The starting design was an antibody Fv directed at a DUF1330 domain-containing protein from Actinomycetes. Every structure and outcome described here was predicted by computation, and none was measured in an experiment.

Starting design: VH: QVQLQQPGADLVRPGVSVKLSCKASGYDDFDFGLNWVKQRPGQGLEWIGMIGESGTLRRLSQKFKDKATLTVDKSSSTAYMQLSSPTSEDSAVYYCARFGAEDYLIDYWGQGTLVTVSA VL: DIVLTQSPASLTVSLGQRATISCRASKSVSFFGVSWLEWYQQKPGQPPKLLIYRGSGLSSGIPARFSGSGSRTDFTLTINPVEADDVATYYCQQDLYYPDTFGGGTKLEIK

Target: MPAYVIVNFDVLDEVAGAAYAVAAQQSILAYGGHHLIAGPVPEPAEGSWDSAGFAVIEFPDMVTIKTWYDSSEYRRARDIREGKARVSMLFVDGISPGGFSHQAQ

Folding the sequences together gives this model.
Amino acid sequence: MPAYVIVNFDVLDEVAGAAYAVAAQQSILAYGGHHLIAGPVPEPAEGSWDSAGFAVIEFPDMVTIKTWYDSSEYRRARDIREGKARVSMLFVDGISPGGFSHQAQ
Amino acid sequence: QVQLQQPGADLVRPGVSVKLSCKASGYDDFDFGLNWVKQRPGQGLEWIGMIGESGTLRRLSQKFKDKATLTVDKSSSTAYMQLSSPTSEDSAVYYCARFGAEDYLIDYWGQGTLVTVSA
Amino acid sequence: DIVLTQSPASLTVSLGQRATISCRASKSVSFFGVSWLEWYQQKPGQPPKLLIYRGSGLSSGIPARFSGSGSRTDFTLTINPVEADDVATYYCQQDLYYPDTFGGGTKLEIK
């Protein structure tokens, strides 16, 4: 069952943010992840939304997400953003969206 | 240093599956992914998929999910792509290419294998 | 899939002139100031060679007369000045979204 990382992101230092993005992408690819959403600020429909950045990343399963998060590759990326970005991150178990192709295995 | 070795050509009969090889040598470590790319004569490039040296990292584009099977023999550092039920549409050069270890850019390419499916 | 549309499909320039090749993405391939778009050069009978990474970075060993610019959905490869060795087909590639995709290519010729 695919699983998802959902990220709200506020970059405090643009140089560090770009460096984090590069290192994070490298770690994501190394663990079989890929972005479904990377970029535009979500348009709020109800309530308040105070983050400038939003991403959704798909991984093969929840175990892989946790392995990736604790990996040396992602720890290197996480060190880059320490004190340089505010991040809220959720790991969610799920099913691939309907109407989109996804190659399992 | 890093070398991706592919056979230069393979002549294939229609419907007879073929297994293309890509042997990594030197200091090559493709745990970050070895990519396969198709190029038909006079056409552009098309990403097929990727596989890591452990075999647990594997992605195929949807177009190729029933056409290509990616495998790896870790002991020999050799990646394979099997084309099932080849047709003339499968006649192409097939490249293997890897991510750089530090930048994950596809920056080192094999010389490609020309697959010709006889009519 | 992210569609990369290259224009023109082919162009012919004189030696010493500027060549400009466009790549438009169907969705932004930029994320926090990083553009996930590469440019490759391919000469007949050879594998592609990485020219430009992440929109504007010059790959090792590539002459400074190659440059990349643009962001989000609109990107440009510039060759200035064009030299005889530049006869090739040029491809853009995005590697932010799955699956990786390539543009249709732009063939450069010298008149």

Binder residues are marked HC (heavy chain) or LC (light chain), and unmarked residues belong to the target. Numbering runs sequentially along each chain.

The Fv sat across a target helix and the neighboring strands. On the helix, LC Val34, LC Trp36 and LC Arg54 together covered Ala18, Ala21, Val22 and Gln25, while HC Tyr104 lay against Gln26 and Leu29, and HC Phe32 against Ala30. The backbones of HC Glu102 and HC Asp103 hydrogen-bonded to Gln26, and that of LC Asp95 to Gln25. On the strands, LC Phe32 met Phe9 and Val11, and LC Phe31, LC Leu96 and LC Tyr97 gathered around His35 and Ala38. HC Arg59 and LC Tyr98 both reached His34. This design was the first running best.

Step 1 combined HC Tyr104Val and LC Tyr98Asn. In this variant, predicted binding was about as strong as in the running best. The valine kept the tyrosine's contacts with Gln26 and Leu29 and added Gln25, while the asparagine still lay against His34. HC Arg58 also gained contacts with Ala30 and Gly32. Neither aromatic ring seemed essential here, but the mutations were not carried forward.

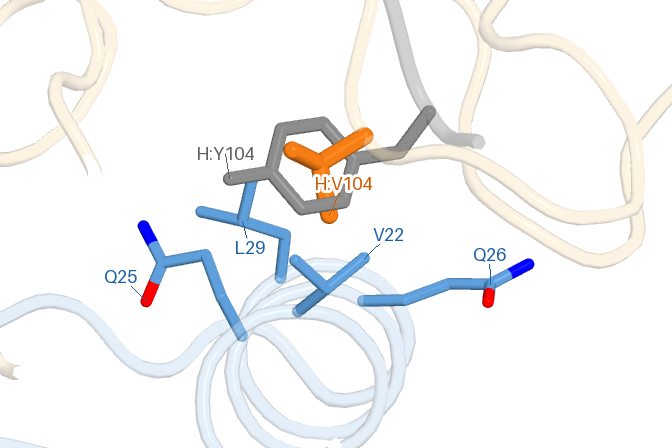
HC Tyr104Val beside Val22, Gln25, Gln26 and Leu29, with the old side chain gray, the new one orange and target residues blue. Throughout, dashed lines are the polar contacts of just the one model drawn; the discussion ignores those that don't recur across predictions.

Step 2 made HC Met50Val, LC Phe31Leu and LC Arg54Glu. Modelling suggested far poorer binding and gave no reliable pose. LC Phe31 had touched His35, Ala38, Gly39 and Ala55, LC Arg54 had rested on Val22, and HC Met50 had made no steady contact. Losing the broad ring or reversing a charge could have been costly, but the effects could not be separated.

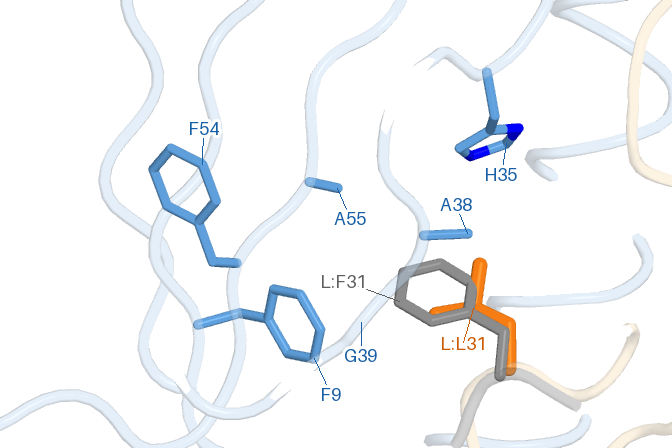
LC Phe31Leu with Phe9, His35, Ala38, Gly39 and Ala55.

Step 3 paired LC Phe31Met with LC Tyr98Asp, which weakened predicted affinity. Methionine held His35 and Ala38 but gave up Gly39 and Ala55, suggesting that a slender, flexible chain covered this surface less well than a ring. The aspartate stayed against His34, while HC Glu102 lost its backbone hydrogen bond to Gln26.

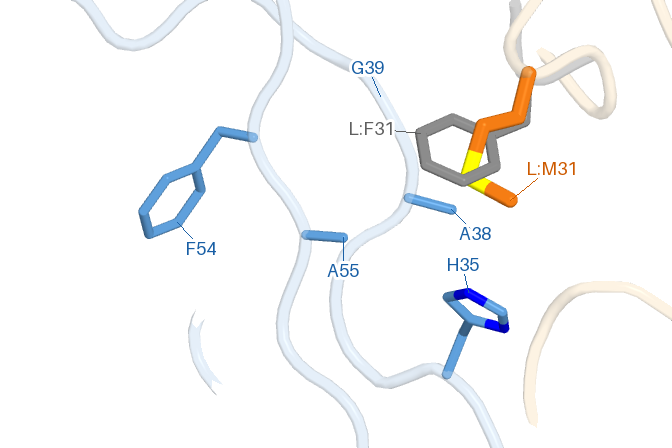
LC Phe31Met with His35, Ala38, Gly39, Phe54 and Ala55.

When step 4 introduced HC Arg59Glu, LC Ser30Arg and LC Tyr97Asp, computed binding declined sharply, and the Fv could not be placed with confidence. HC Arg59 had hydrogen-bonded to His34 and the Gly32 backbone, and glutamate cannot donate hydrogen bonds as arginine does. LC Tyr97 had lain along His35 through Ala38, a largely nonpolar stretch that probably suited aspartate poorly. LC Ser30 had only grazed Ala38.

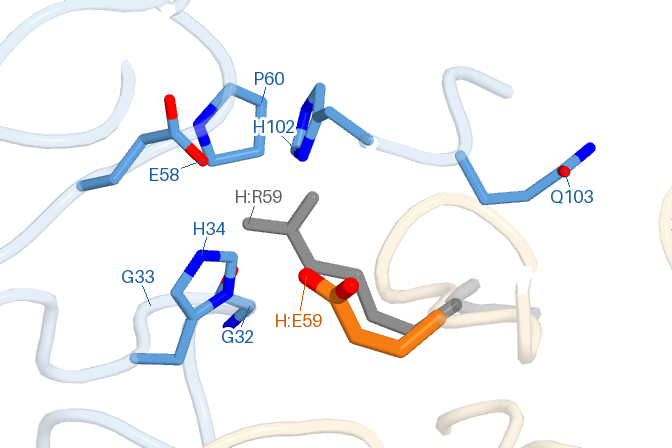
HC Arg59Glu, laid onto the earlier pose, near Gly32, Gly33, His34 and Glu58.

Step 5 looked at HC Glu102Lys and HC Tyr104Ile, and the prediction was reduced binding, with an uncertain pose. HC Glu102 had bonded to Gln26 through its backbone, which lysine could in principle also do, and valine had already reproduced the packing of HC Tyr104. The old contacts therefore did not explain the loss.

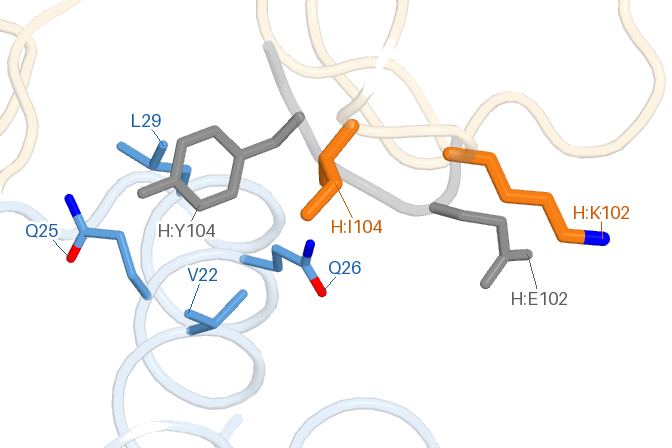
HC Tyr104Ile and HC Glu102Lys, laid onto the earlier pose, with Gln25, Gln26 and Leu29.

Step 6 brought together HC Arg59Ile, LC Phe32Glu and LC Arg54Ser. Modelled binding was far weaker than in the running best, and no dependable pose emerged. Isoleucine could not replace the arginine's hydrogen bonds, and serine offered less reach toward Val22. Glutamate put a charge where phenylalanine had met Phe9 and Val11, a likely cost because nonpolar neighbors cannot compensate a charge for the water it sheds.

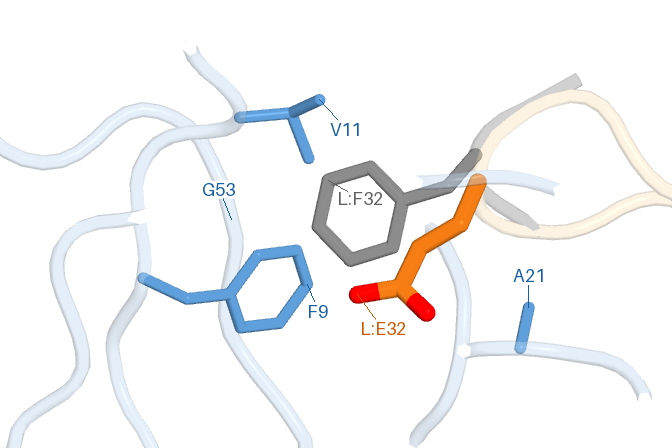
LC Phe32Glu with Phe9, Val11, Ala21 and Gly53.

For step 7, with LC Phe32Asn, LC Val34Phe and LC Arg54Ile, the calculation suggested much poorer binding and left the pose unresolved. Asparagine offered little nonpolar surface to Phe9 and Val11. LC Val34 had sat against Ala18 and Val22, where a phenyl ring may have crowded the helix, although the Val22 contact of LC Arg54 was also at stake.

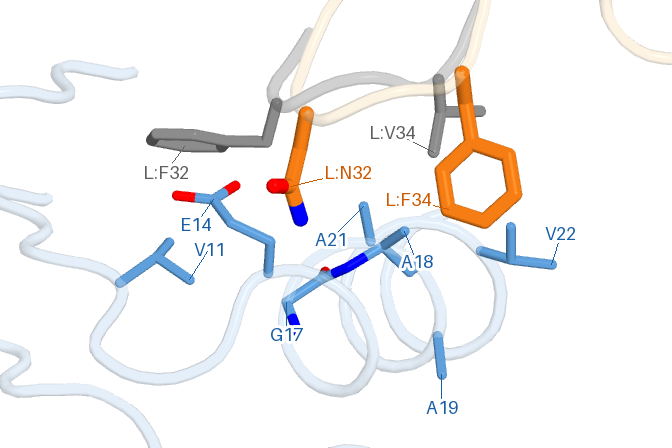
LC Phe32Asn and LC Val34Phe, laid onto the earlier pose, with Val11, Ala18, Ala21 and Val22.

Step 8 applied HC Tyr104Ile, LC Phe31Leu and LC Phe32Tyr, which greatly weakened expected affinity. The adjacent phenylalanines had covered strand residues including Phe9, Val11 and Ala38. Removing one ring and adding a hydroxyl to the other may have spoiled that fit, but there was no trustworthy pose to confirm it.

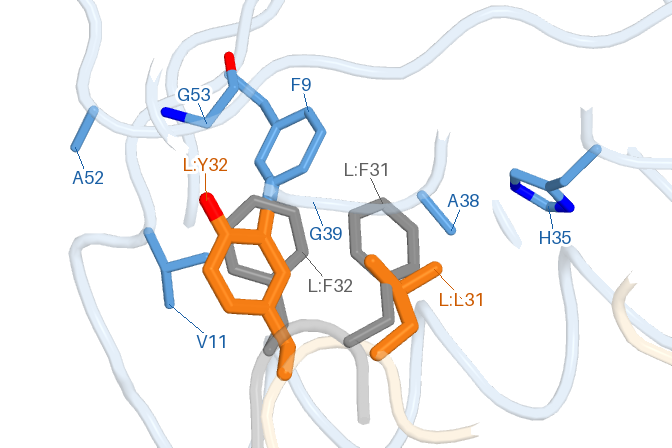
LC Phe32Tyr and LC Phe31Leu with Phe9, Val11, His35 and Ala38.

With HC Arg59Ser, LC Phe32Trp and LC Trp36Tyr introduced in step 9, predicted binding declined. The new tryptophan kept Phe9 and Val11 and added Gly17, Tyr20 and Ala21. The tyrosine kept Gln25 and hydrogen-bonded to the Ala21 backbone but lost Val22. The serine merely brushed His34, without the arginine's hydrogen bonds. Extra contact at one position had not made a better design, perhaps because of the losses elsewhere.

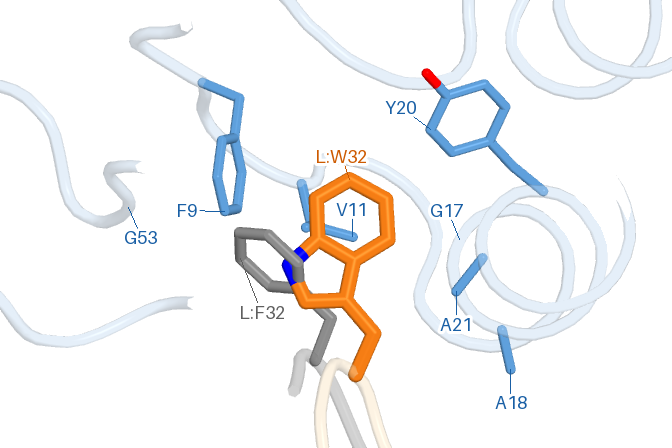
LC Phe32Trp with Phe9, Val11, Gly17, Tyr20 and Ala21.

Step 10 examined HC Arg58Thr and HC Phe99Leu, and the prediction was essentially unchanged binding. HC Arg58 had only skimmed Gln105, HC Phe99 had lacked any steady target contact, and neither replacement made one. That fitted the neutral result, and the starting design remained the running best.

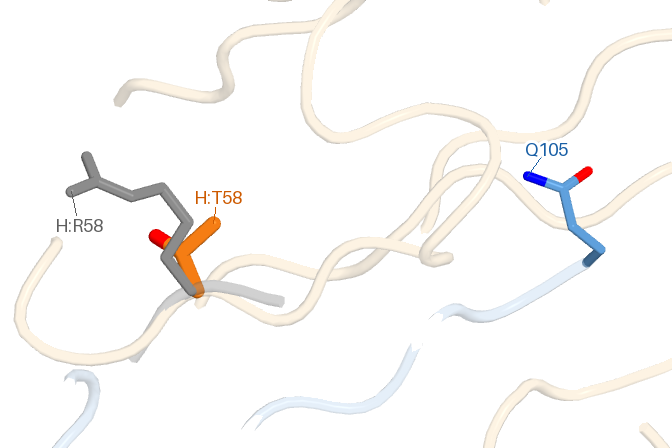
HC Arg58Thr with Gln105.

In the step 11 variant, carrying HC Asp103Glu, LC Phe32Asp and LC Tyr97Leu, computed binding was much weaker than in the running best. Its pose was too uncertain to interpret. HC Asp103 had bonded to Gln26 through its backbone, so the likelier costs were a charge near Phe9 and Val11 and the loss of the ring along His35 through Ala38.

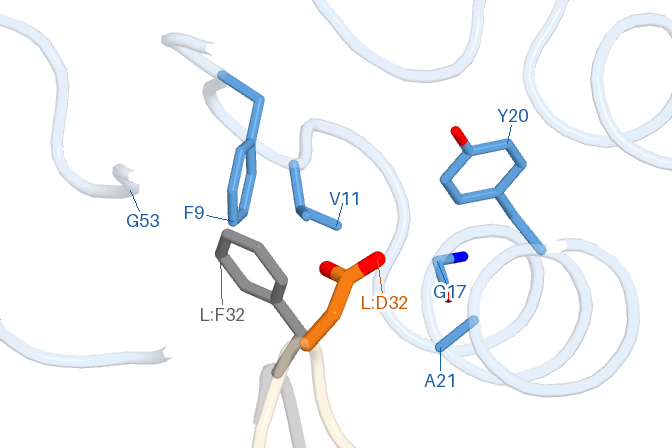
LC Phe32Asp with Phe9, Val11, Tyr20 and Ala21.

Step 12 made HC Phe32Val, LC Phe32Tyr and LC Tyr97Val. Modelling pointed to far poorer binding, with no settled placement of the Fv. Short valines replaced rings that had rested on Ala30 and on the His35 strand, and may not have reached those surfaces. LC Phe32Tyr had now accompanied a large loss twice, though never on its own.

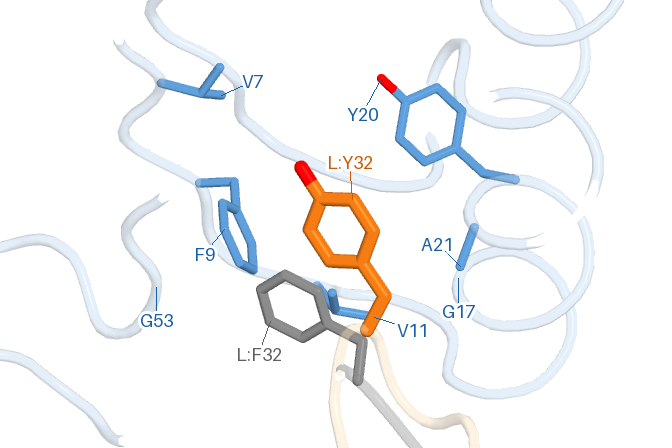
LC Phe32Tyr with Val7, Phe9, Val11, Tyr20 and Ala21.

Step 13 combined HC Arg59His, HC Tyr104Asn and LC Arg54Ile, which cut predicted affinity severely and left the pose in doubt. Histidine can form hydrogen bonds but may have been too short to bridge Gly32 and His34 as arginine had. The other mutations replaced side chains that had leaned on the helix at Val22, Gln26 and Leu29, so no single cause stood out.

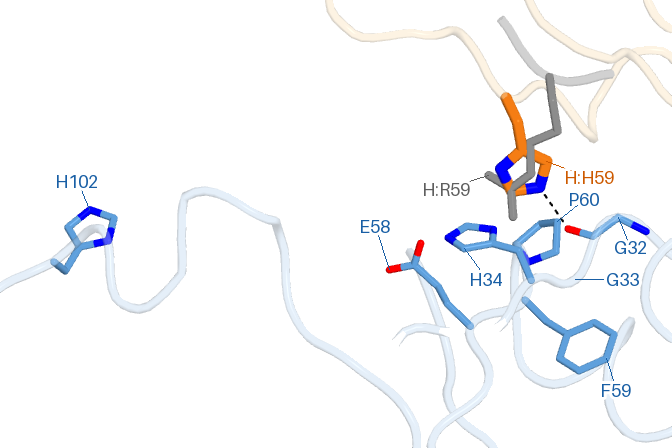
HC Arg59His with Gly32, Gly33, His34 and Glu58.

When LC Val34Tyr, LC Tyr97Arg and LC Tyr98Gln were introduced in step 14, expected binding fell steeply, and the new contacts could not be read reliably. Arginine probably matched the His35 to Ala38 stretch poorly, and tyrosine added bulk where valine had met Ala18 and Val22. The glutamine was a less obvious cause, since the similar asparagine had kept the His34 contact in step 1.

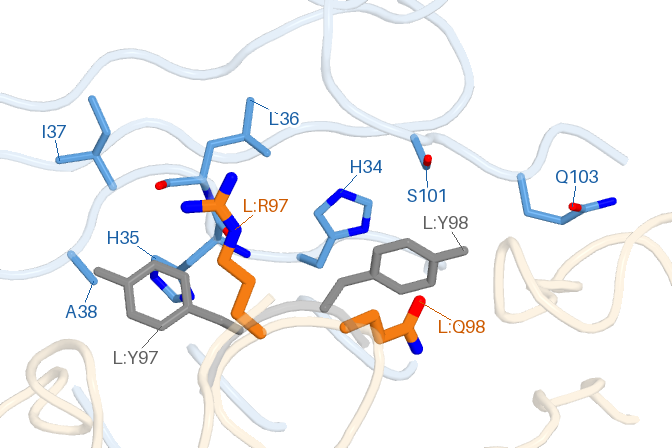
LC Tyr97Arg and LC Tyr98Gln, laid onto the earlier pose, along His34 through Ala38.

Step 15 looked at HC Asp31Tyr, HC Arg59Leu and LC Phe32Asp, and the prediction was reduced binding. The aspartate kept Phe9 but lost Val11. The leucine lay against His34 and Phe100 without the arginine's hydrogen bonds, and HC Glu102 lost its bond to Gln26. The tyrosine, at a position previously without steady contact, grazed Glu73 and Arg76, and HC Leu57 met Tyr31, but these additions apparently did not compensate.

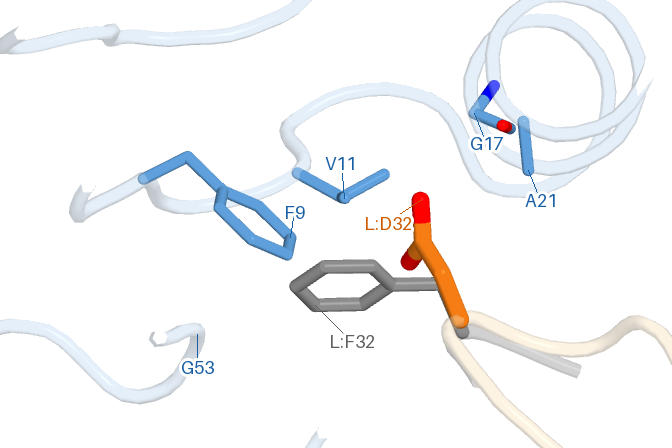
LC Phe32Asp with Phe9, Val11, Gly17 and Ala21.

Step 16 combined HC Gly52Asn, LC Phe32Leu and LC Tyr97Phe. In this variant, predicted binding was far stronger than in the running best. Leucine kept Phe9 and exchanged Val11 for Tyr20 and Ala21, linking strand and helix with a wholly nonpolar side chain. Phenylalanine retained His35, Ile37 and Ala38 while giving up Leu36 and the tyrosine's hydrogen bond to the Ala38 backbone, which suggested that the ring mattered more than the hydroxyl. Like the glycine before it, HC Asn52 made no steady target contact, though it may have influenced its loop. No single mutation could be credited, and all three passed into the new running best.

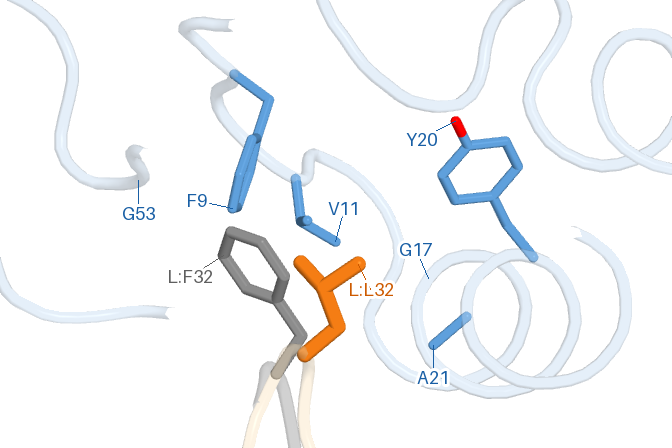
LC Phe32Leu with Phe9, Val11, Tyr20 and Ala21.

Step 17 added HC Ala101Leu, HC Tyr104Val and LC Phe31Trp to that design. Modelling suggested far poorer binding, and the pose shifted. LC Phe31 had covered Phe9, Ala38, Gly39 and Ala55. Tryptophan kept only Ala38 of these and met Tyr20, Ala21, Ala24 and His35, perhaps because it was too large for the original site. Unlike in step 1, HC Val104 made no steady contact, leaving the tyrosine's partners Gln26, Leu29 and Ala30. HC Leu101 gained a backbone hydrogen bond to Gln26, HC Arg59 a salt bridge with Glu58, and HC Leu57 contacts with Tyr31 and Thr64, but the variant was set aside.

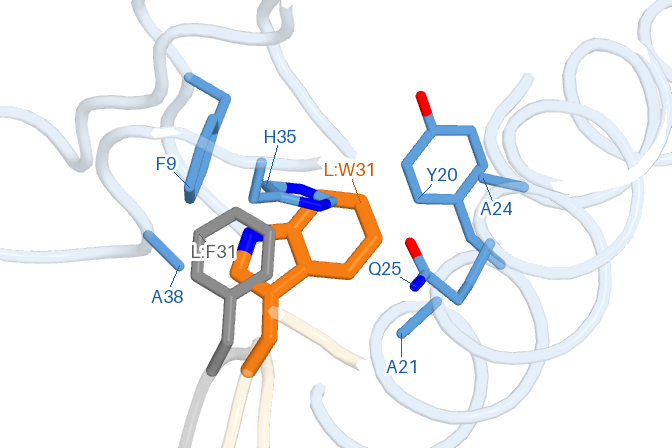
LC Phe31Trp with Phe9, Tyr20, Ala21, Ala24, His35 and Ala38.

Step 18 paired LC Val34Ala with LC Trp36Phe, which improved predicted affinity. Alanine kept Ala18 and released Val22, while phenylalanine covered Ala21, Val22 and Gln25 as tryptophan had. LC Leu32 gained a backbone-to-backbone hydrogen bond with Ala18, and the backbone bond to Gln26 passed from HC Glu102 to HC Asp103. Together, the smaller side chains may have let the loop settle closer to the helix. Both mutations were kept.

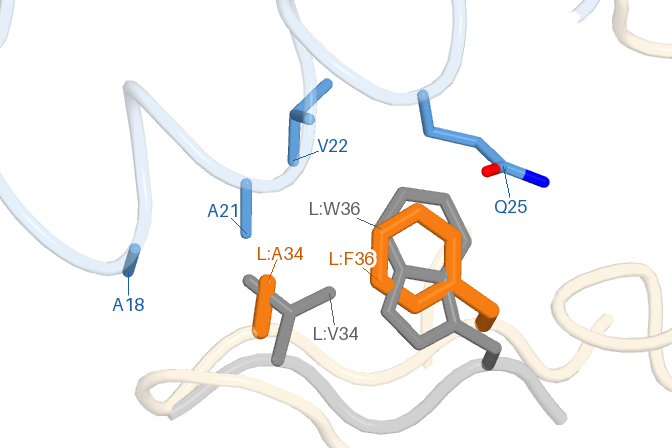
LC Trp36Phe and LC Val34Ala with Ala18, Ala21, Val22 and Gln25.

The best design overall thus carried HC Gly52Asn, LC Phe32Leu, LC Val34Ala, LC Trp36Phe and LC Tyr97Phe. It was predicted to bind far better than the starting design, with a confidently modelled interface.

Final design: VH: QVQLQQPGADLVRPGVSVKLSCKASGYDDFDFGLNWVKQRPGQGLEWIGMINESGTLRRLSQKFKDKATLTVDKSSSTAYMQLSSPTSEDSAVYYCARFGAEDYLIDYWGQGTLVTVSA VL: DIVLTQSPASLTVSLGQRATISCRASKSVSFLGASFLEWYQQKPGQPPKLLIYRGSGLSSGIPARFSGSGSRTDFTLTINPVEADDVATYYCQQDLFYPDTFGGGTKLEIK

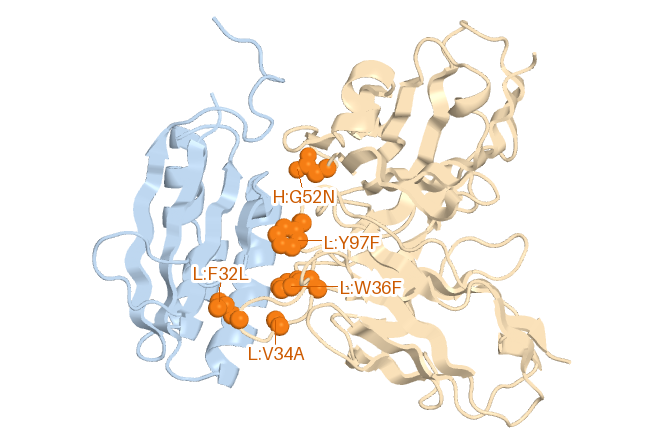
The whole final complex, with the target pale blue, the binder pale orange and side chains that differ from the start as orange spheres.

Against this target, the predictions favored closely fitted nonpolar side chains on the light chain. On the strands, that meant LC Phe31 over Phe9, Ala38, Gly39 and Ala55, LC Leu96 and LC Phe97 around His35 and Ala38, and LC Leu32 reaching from Phe9 to the helix. On the helix, they favored small LC Ala34 together with the single ring of LC Phe36. Polar anchoring came from HC Arg59, which in the final design hydrogen-bonded to His34 and the Gly33 backbone, and from binder backbone bonds to Ala18, Gln25 and Gln26. HC Tyr104 and LC Tyr98 completed the packing and tolerated replacement in only one of the combinations tried.

The predictions disfavored variants that replaced HC Arg59, LC Phe31 or LC Arg54, removed the ring at LC position 97, enlarged LC position 34, or put a charged, polar or larger side chain at LC position 32. Because mutations always came in groups, these were trends across variants. What the predictions favored overall was moderate, nonpolar bulk on the helix and strands, with the hydrogen bonds to Gln25, Gln26 and His34 preserved.